# Mutational analysis of a minibinder against FliT

The target was the flagellar protein FliT from Alteromonadales, possibly a single domain of it.

Target sequence: MNQLQAEQKIQSLLLYMAESIEKGNWHKIREADRQLMSLINGIKEASWFTSFEPKLVSLKRDYEKKIQLINAQKEDMSKKMQRHQTDSDGILAYKQLTESIGQ

Starting minibinder: SPTVDDFESDVAYIEYQLDEIAKLKQEVAEIDDDEDAEERAARIKAIKKAIEKLFKEAYKTPSELSDEEINLARRLLDDL

Structure prediction before any mutation:
């Protein structure tokens, strides 16, 4: 794999990851993360890898922003699930209490 | 019943489970206190079990996808 091929594949993975974040497809985000890790492990031994370093700085920055978006999305969903759990526990407890009283 | 493959995304699948839970919560709220006590208790128990199953399914994806498993490339980049 030459440097141009690596750059093109990284960009494709970042676009795929951005789409997966937008749609909330967390399994696809994990898939893209693993493919990017595998790609970087494969190219870090290349003779041209030192020339790639400025693009690694941009990649680190972009990836950090993506992780912030993923964490915010997961936290929002976790809060929503907790609210549903609390509501369900309250409704069931109330109905079970009224059942006992009505006897 | 729908499976995860029937949905565009993991978020959409979880939201489906939460919407089904909301319907069951409404069904509990609408149970008539004048019903036979044994039948009423059986309906509440069945609905509770159904809600618990839906929550178990909704939590499955977040439980399988730890921050560690999504951050592999970021951690590698930090070491470079």
């Amino acid at each position: 794999m030459n440097q141009l091929q690596a750059e093109q594949k990284i960009q494709s993975l970042l676009l795929y990851m951005a789409e997966s974040i937008e749609k909330g497809n967390w399994h696809k985000i994990r898939e893209a993360d693993r493919q990017l890790m595998s790609l970087i492990n494969g190219i870090k031994e290349a003779s041209w890898f030192t020339s790639f370093e400025p693009k690694l700085v941009s990649l680190k920055r972009d990836y950090e922003k993506k992780i912030q978006l993923i964490n915010a999305q997961k936290e929002d969903m976790s809060k929503k699930m907790q609210r549903h759990q609390t509501d369900s526990d309250g409704i069931l407890a109330y109905k079970q209490l009224t059942e006992s009283i009505g006897q | 019943s729908p499976t995860v493959d029937d949905f565009e995304s993991d978020v959409a699948y979880i939201e489906y489970q939460l919407d089904e839970i909301a319907k069951l919560k409404q069904e509990v709220a609408e149970i008539d206190d004048d019903e036979d006590a044994e039948e009423r208790a059986a309906r509440i128990k069945a609905i509770k079990k159904a809600i618990e199953k839906l929550f178990k399914e909704a939590y499955k994806t977040p439980s399988e996808l730890s921050d560690e498993e999504i951050n592999l490339a970021r951690r590698l980049l930090d070491d470079l």

All structures and changes in binding were predicted by computation, and none was measured in the laboratory.

## 1. Phe55 and Ala73

The first variant had threonine in place of binder Phe55, which lay against target His84 and Gln85, and isoleucine in place of Ala73, beside target Asp33, Leu36, Met37 and Tyr63. Its complex was predicted to form far less readily than that of the starting design, the current lead. Thr55 only grazed target Gln85, while Ile73 reached target Ile40 but lost a backbone hydrogen bond to target Asp33. Lost coverage at 55 or crowding at 73 may have been responsible.

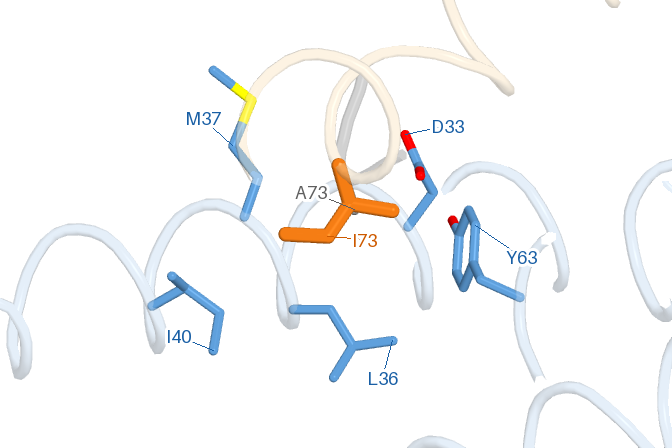
Isoleucine (orange, new) in place of binder Ala73 (gray, old), with target Asp33, Leu36, Met37, Ile40 and Tyr63 (blue). The close-ups each come from a single predicted structure, whose polar contacts are dashed; only those that persist from model to model count as bonds in the text.

## 2. Lys25 and Phe55

Valine stood in place of binder Lys25, which touched target Ser88 and formed a salt bridge with Asp87, and lysine in place of binder Phe55, next to target His84 and Gln85. This variant was predicted to engage FliT far less tightly than the current lead. It could not be positioned reliably, so any explanation is tentative: valine suits helices poorly, and lysine put charge where a nonpolar ring had been.

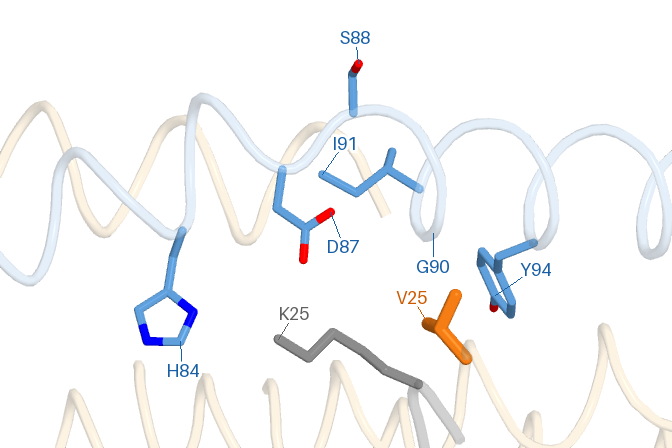
Valine in place of binder Lys25, near target Asp87, Ser88 and Ile91.

## 3. Lys25 and Asn71

This variant had threonine in place of binder Lys25, the partner of target Asp87, and alanine in place of binder Asn71, which skimmed target Asp33 and Ile67. The predicted effect was much weaker binding. The binder shifted, Thr25 met target Tyr94, and Ala71 had no persistent partner. Threonine, short and branched like valine, may have fitted this helical site badly.

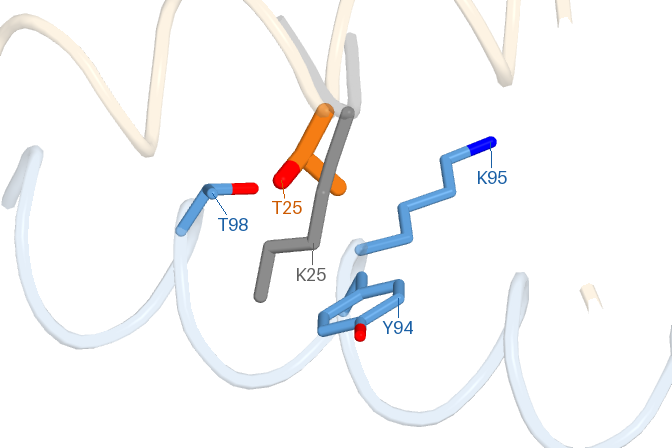
Threonine in place of binder Lys25, with the old binder superimposed on the new pose near target Tyr94, Lys95 and Thr98.

## 4. Val11 and Lys25

Alanine in place of binder Val11 accompanied valine in place of Lys25. Val11 had nestled against target Gly24, Trp26 and Met77, and Lys25 against target Asp87 and Ser88. The complex was expected to form far less readily, and no dependable arrangement emerged. Alanine would cover less of the hydrophobic patch, but its effect could not be separated from that of Val25.

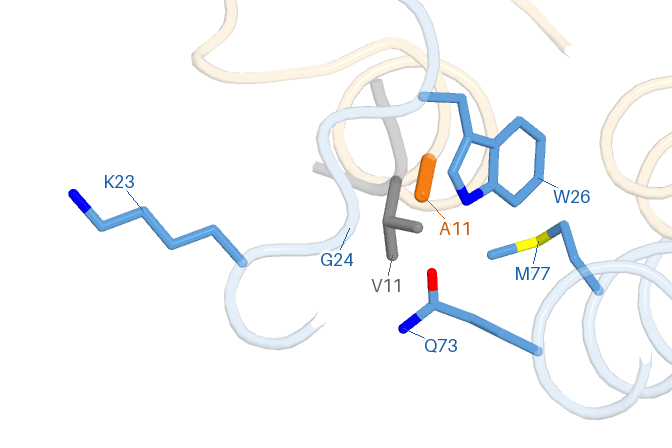
Alanine in place of binder Val11, overlaid on the earlier pose beside target Gly24, Trp26 and Met77.

## 5. Glu8 and Arg74

Methionine was introduced in place of binder Glu8, whose backbone hydrogen-bonded to target Asn25, and asparagine in place of binder Arg74, which rested on target Tyr63. The modelled variant engaged FliT far less tightly than the current lead and had no reliable placement. The modest original contacts did not explain so large a loss.

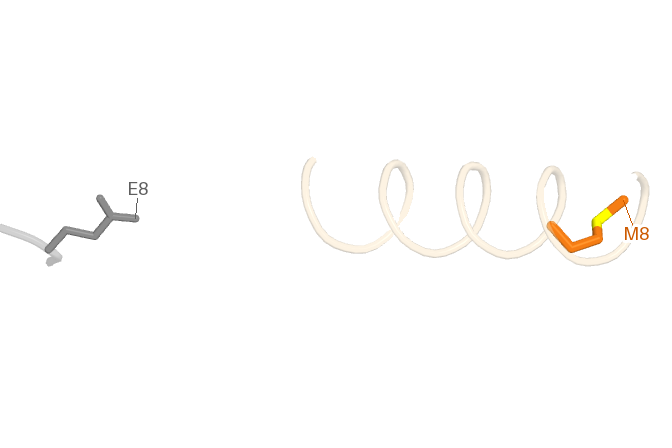
Methionine in place of binder Glu8, overlaid on the earlier pose, with no target residue near enough to draw.

## 6. Leu18 and Asp33

Tyrosine stood in place of binder Leu18, which contacted target Lys80, Met81 and His84, and alanine in place of binder Asp33, which paired with target Lys95. The computed effect was a large weakening of binding. Tyr18 hydrogen-bonded to the backbone of target Met81 but left Lys80, and Ala33 could form no salt bridge. Binder Ile14 also lost target Met81, suggesting that the ring disturbed neighbouring packing.

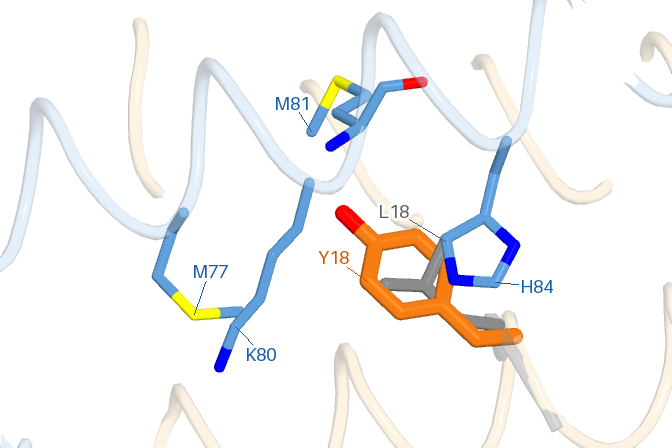
Tyrosine in place of binder Leu18, among target Lys80, Met81 and His84.

## 7. Phe55 and Leu72

Here histidine stood in place of binder Phe55, adjoining target His84 and Gln85, and methionine in place of binder Leu72, adjoining target Asp33 and Met37. The complex was predicted to form less readily. Met72 preserved the leucine's contacts, whereas His55 hydrogen-bonded to target Gln85 and the Met81 backbone but lost His84. Polar bonds apparently substituted poorly for nonpolar packing.

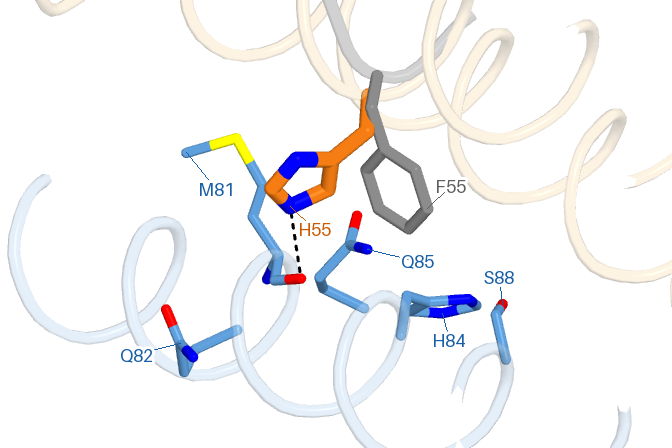
Histidine in place of binder Phe55, near target Met81, His84 and Gln85.

## 8. Ile44 and Pro62

This variant carried tyrosine in place of binder Ile44, which touched target Lys95, and phenylalanine in place of binder Pro62, which touched target Trp26. It was predicted to engage FliT more tightly than the current lead, and replaced it.

Tyr44 spread over target Leu92, Lys95, Gln96 and Ile101 and hydrogen-bonded to the Leu92 backbone. Phe62 retained target Trp26, added Lys74, Met77, Ser78 and Met81, and made a backbone hydrogen bond to Lys74. Both rings probably covered surface that the smaller residues had left open, although their contributions were not separated. The gain came despite losing the salt bridge between binder Asp33 and target Lys95.

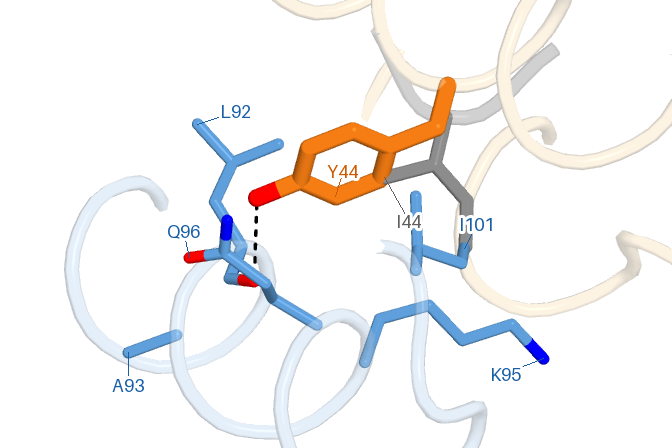
Tyrosine in place of binder Ile44, with target Leu92, Lys95, Gln96 and Ile101.

## 9. Glu15 and Leu18

Aspartate in place of binder Glu15 was combined with asparagine in place of Leu18. Glu15 had touched target Met77 and paired with Lys80, while Leu18 had met target Lys80, Met81 and His84. The expected result was much weaker binding. Asp15 kept only the salt bridge, and Asn18 only the contact with target His84. Withdrawal from the target's methionines plausibly cost hydrophobic burial.

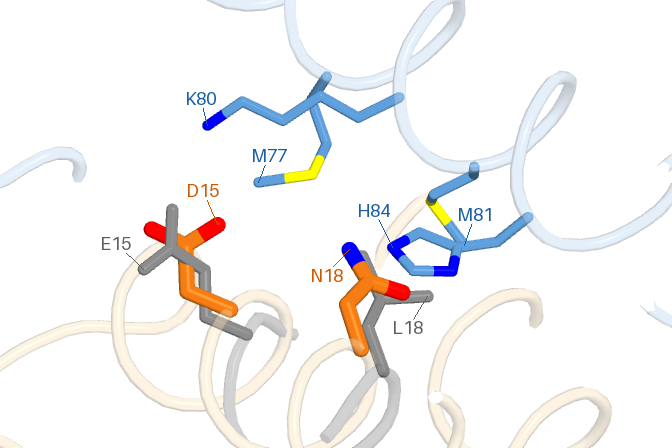
Aspartate and asparagine in place of binder Glu15 and Leu18, facing target Met77, Lys80, Met81 and His84.

## 10. Lys25 and Leu72

Leucine stood in place of binder Lys25, which now touched target Ile91 as well as Asp87 and Ser88, and lysine in place of binder Leu72, beside target Asp33 and Met37. The complex was predicted to form more readily, and this variant became the current lead.

Leu25 lay against target Ser88 and Ile91 without the salt bridge, and Lys72 made no lasting contact. Leucine is longer and more helix-friendly than valine or threonine, which may explain the contrast with those variants. Lys72 may also have helped by placing a charged group in solvent.

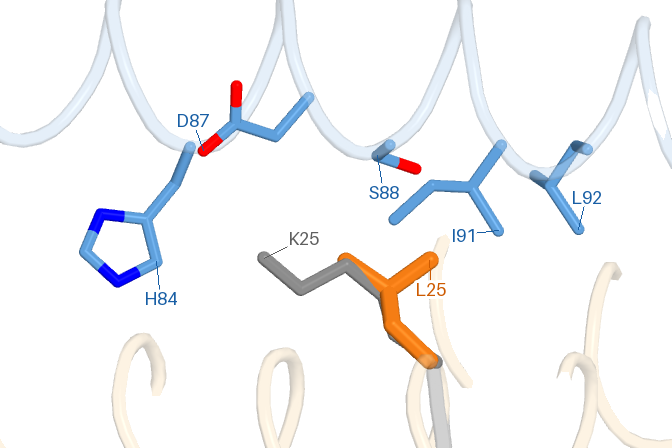
Leucine in place of binder Lys25, with target Asp87, Ser88 and Ile91.

## 11. Leu76 and Asp78

This variant had isoleucine in place of binder Leu76, which contacted target Met37 and Asn41, and asparagine in place of binder Asp78, which had no regular partner. It was predicted to engage FliT about as tightly as the current lead, which was retained. Ile76 kept only target Met37, and Asn78 brushed target Lys60. Conserving the hydrophobic contact seemed sufficient.

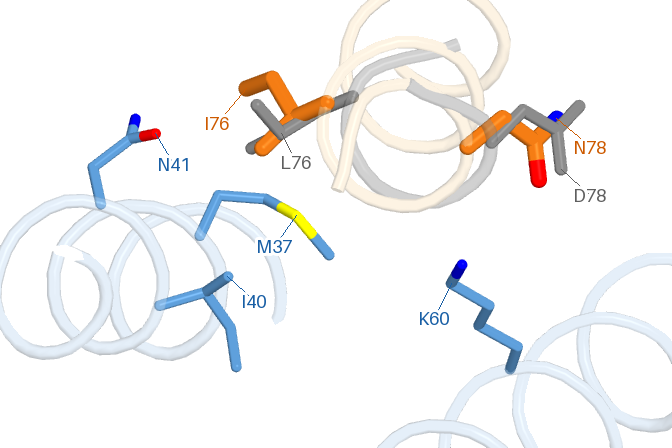
Isoleucine and asparagine in place of binder Leu76 and Asp78, near target Met37, Asn41 and Lys60.

## 12. Ser9 and Phe55

Glycine stood in place of binder Ser9, which touched target Gly24 and hydrogen-bonded to the Lys23 backbone, and methionine in place of binder Phe55, against target His84, Gln85 and Ser88. Predicted binding became neither stronger nor weaker, and the mutations were not kept. Gly9 made only glancing contacts, while Met55 held target His84 and Gln85. A large nonpolar side chain apparently sufficed at 55.

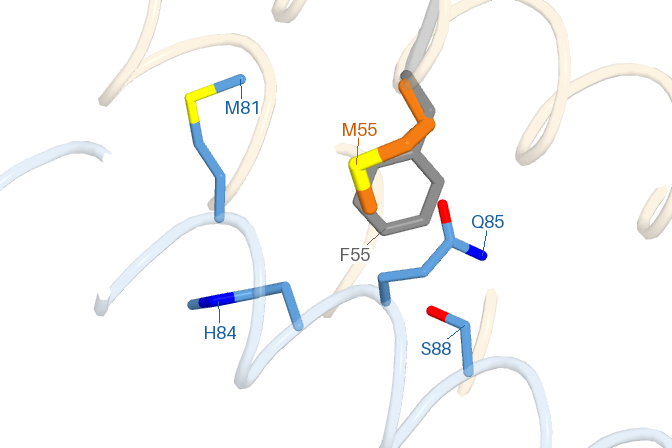
Methionine in place of binder Phe55, with target His84, Gln85 and Ser88.

## 13. Ile31 and Leu76

Methionine in place of binder Ile31, which touched target Lys95, accompanied isoleucine in place of binder Leu76, next to target Met37 and Asn41. The complex was expected to form about as readily, leaving the current lead unchanged. Met31 kept a backbone hydrogen bond to target Lys95, and Ile76 again kept Met37. The lost side-chain contacts were probably peripheral.

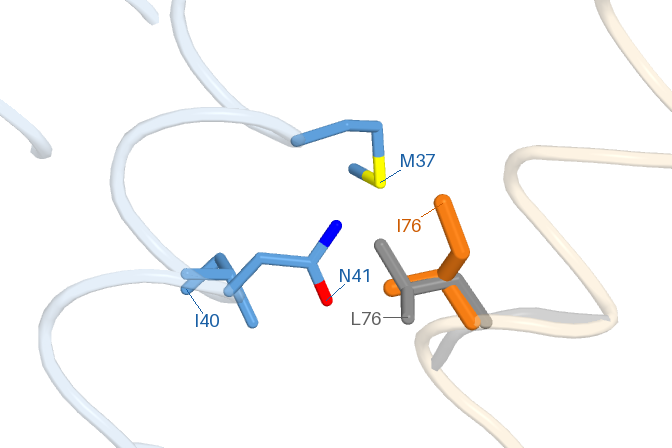
Isoleucine in place of binder Leu76, beside target Met37, Ile40 and Asn41.

## 14. Glu69 and Ile70

Isoleucine stood in place of binder Glu69, which lay near target Arg30 and Asp33 and formed a salt bridge with Arg34, and valine in place of binder Ile70, against target Ile67. The modelled variant engaged FliT less tightly than the current lead. Ile69 met target Trp26, Ile29 and Ile70, and Val70 met target Asn71. These new partners suggested a local rearrangement that failed to repay the lost charge pair.

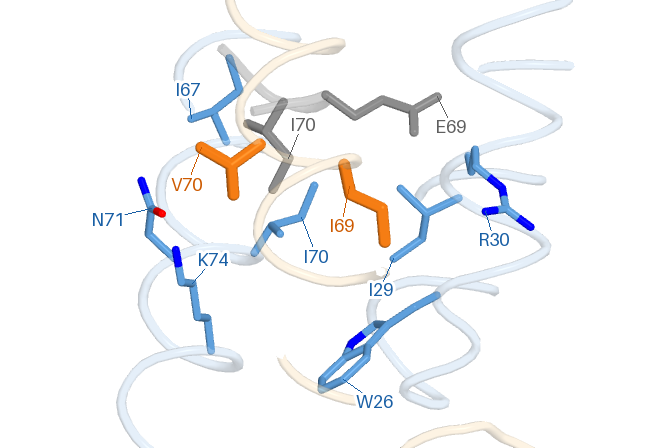
Isoleucine and valine in place of binder Glu69 and Ile70, among target Trp26, Ile29, Ile70 and Asn71.

## 15. Phe55 and Asp78

Methionine in place of binder Phe55, adjoining target His84, Gln85 and Ser88, was paired with asparagine in place of binder Asp78, which lacked a consistent contact. Predicted binding was essentially unchanged, and the current lead stood. Met55 again covered target His84 and Gln85, while Asn78 grazed target Lys60 and Glu64, supporting the inference that both mutations were tolerated.

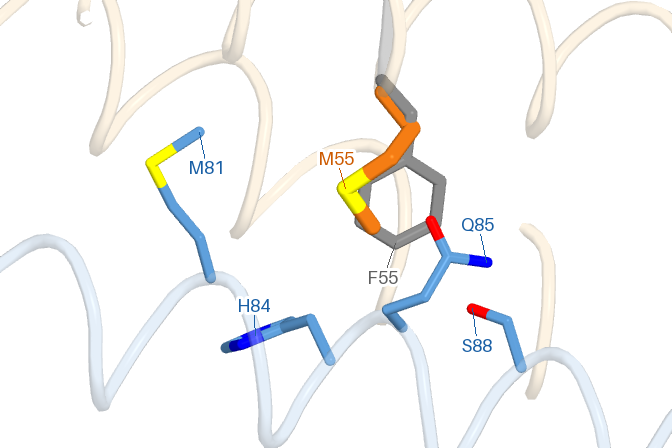
Methionine in place of binder Phe55, near target Met81, His84 and Gln85.

## 16. Leu18 and Phe55

This variant had arginine in place of binder Leu18, against target Lys80, Met81 and His84, and tyrosine in place of binder Phe55, against target His84, Gln85 and Ser88. The complex was predicted to form far less readily. Tyr55 gained hydrogen bonds to target His84 and Gln85, but Arg18 retained only His84, and binder Glu15 lost its salt bridge to target Lys80. A positive charge near that lysine was probably unfavorable, though burying the tyrosine hydroxyl may also have been costly.

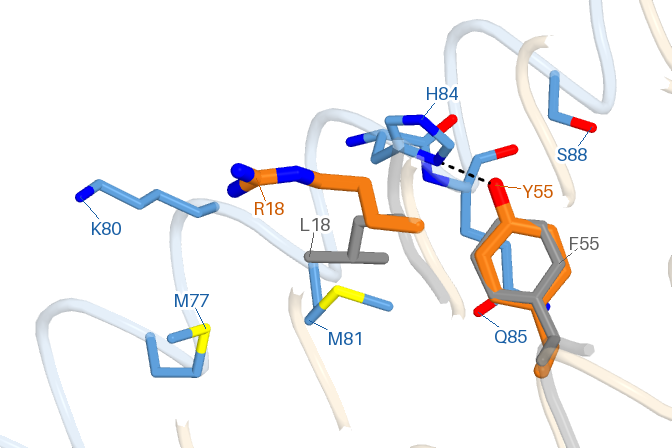
Arginine and tyrosine in place of binder Leu18 and Phe55, facing target Lys80, Met81, His84 and Gln85.

## 17. Tyr44 and Ala58

Leucine stood in place of binder Tyr44, which spanned target Leu92, Lys95, Gln96 and Ile101, and proline in place of binder Ala58, at the fringe of target Met81. The variant was expected to engage FliT far less tightly than the current lead, and its placement was uncertain. Leucine lacks tyrosine's reach and hydroxyl, and proline may have disrupted the binder's second helix.

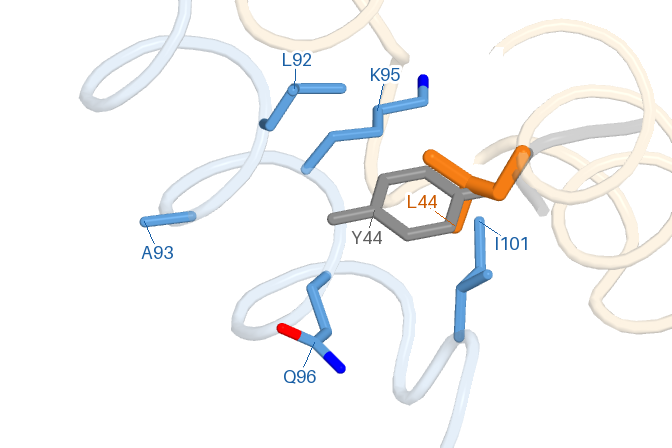
Leucine in place of binder Tyr44, overlaid on the earlier pose by target Leu92, Lys95, Gln96 and Ile101.

## 18. Asp10 and Phe55

Phenylalanine in place of binder Asp10 accompanied histidine in place of Phe55. Asp10 had hydrogen-bonded along target Gly24 to His27, and Phe55 had touched target His84, Gln85 and Ser88. The predicted effect was much weaker binding. Phe10 had no stable partner, binder Glu8 and Ser9 lost their hydrogen bonds, and His55 kept only target Gln85. Aspartate had probably anchored this region by capping the exposed backbone amides at the start of a target helix, which phenylalanine cannot do.

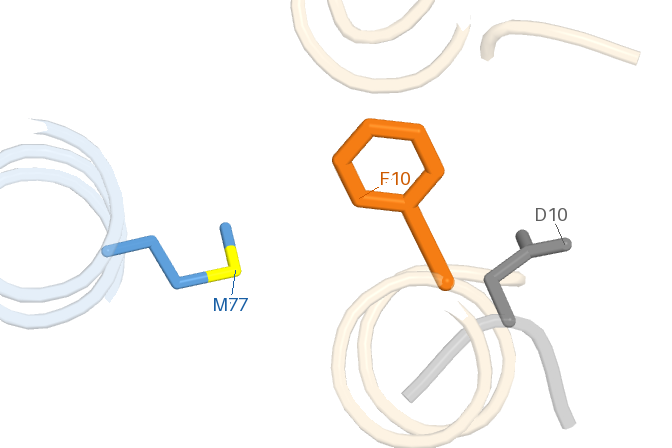
Phenylalanine in place of binder Asp10, with the old binder superimposed on the new pose near target Met77.

## What the predictions favor against FliT

The best design was variant 10, carrying Leu25, Tyr44, Phe62 and Lys72. Its interface was modelled with confidence, and its predicted binding was far stronger than that of the starting design.

Final minibinder: SPTVDDFESDVAYIEYQLDEIAKLLQEVAEIDDDEDAEERAARYKAIKKAIEKLFKEAYKTFSELSDEEINKARRLLDDL

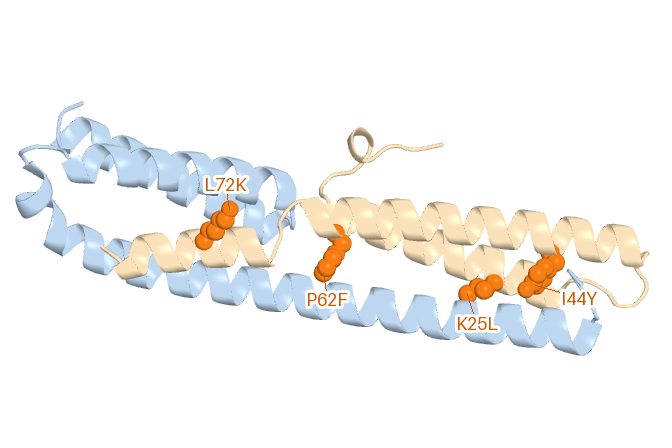
The final complex, with FliT pale blue, the binder pale orange and the side chains that differ from the start as orange spheres.

Because mutations came in pairs, preferences at single positions remained inferences. The predictions favored broad, mostly nonpolar coverage of the long target helix running from Lys74 to Gln96. On the binder, this meant phenylalanine at 62 between target Trp26 and Met81, leucine at 18 against target Met81, leucine at 25 beside target Ile91, and tyrosine at 44 over target Leu92. Position 55 accepted phenylalanine or methionine against target His84 and Gln85.

The favored polar features were binder Asp10, bonded to the backbone of target Trp26 and His27, and glutamates at binder positions 15 and 69, facing target Lys80 and Arg34. Binder positions 9, 31, 76 and 78 tolerated the changes tried, and 72 needed no target contact.

The predictions disfavored variants with polar or charged side chains at binder positions 18 and 55, even when these added hydrogen bonds. They also disfavored those with valine or threonine at 25, alanine at 11, isoleucine at 73, proline at 58, or a bulky hydrophobic residue in place of Asp10.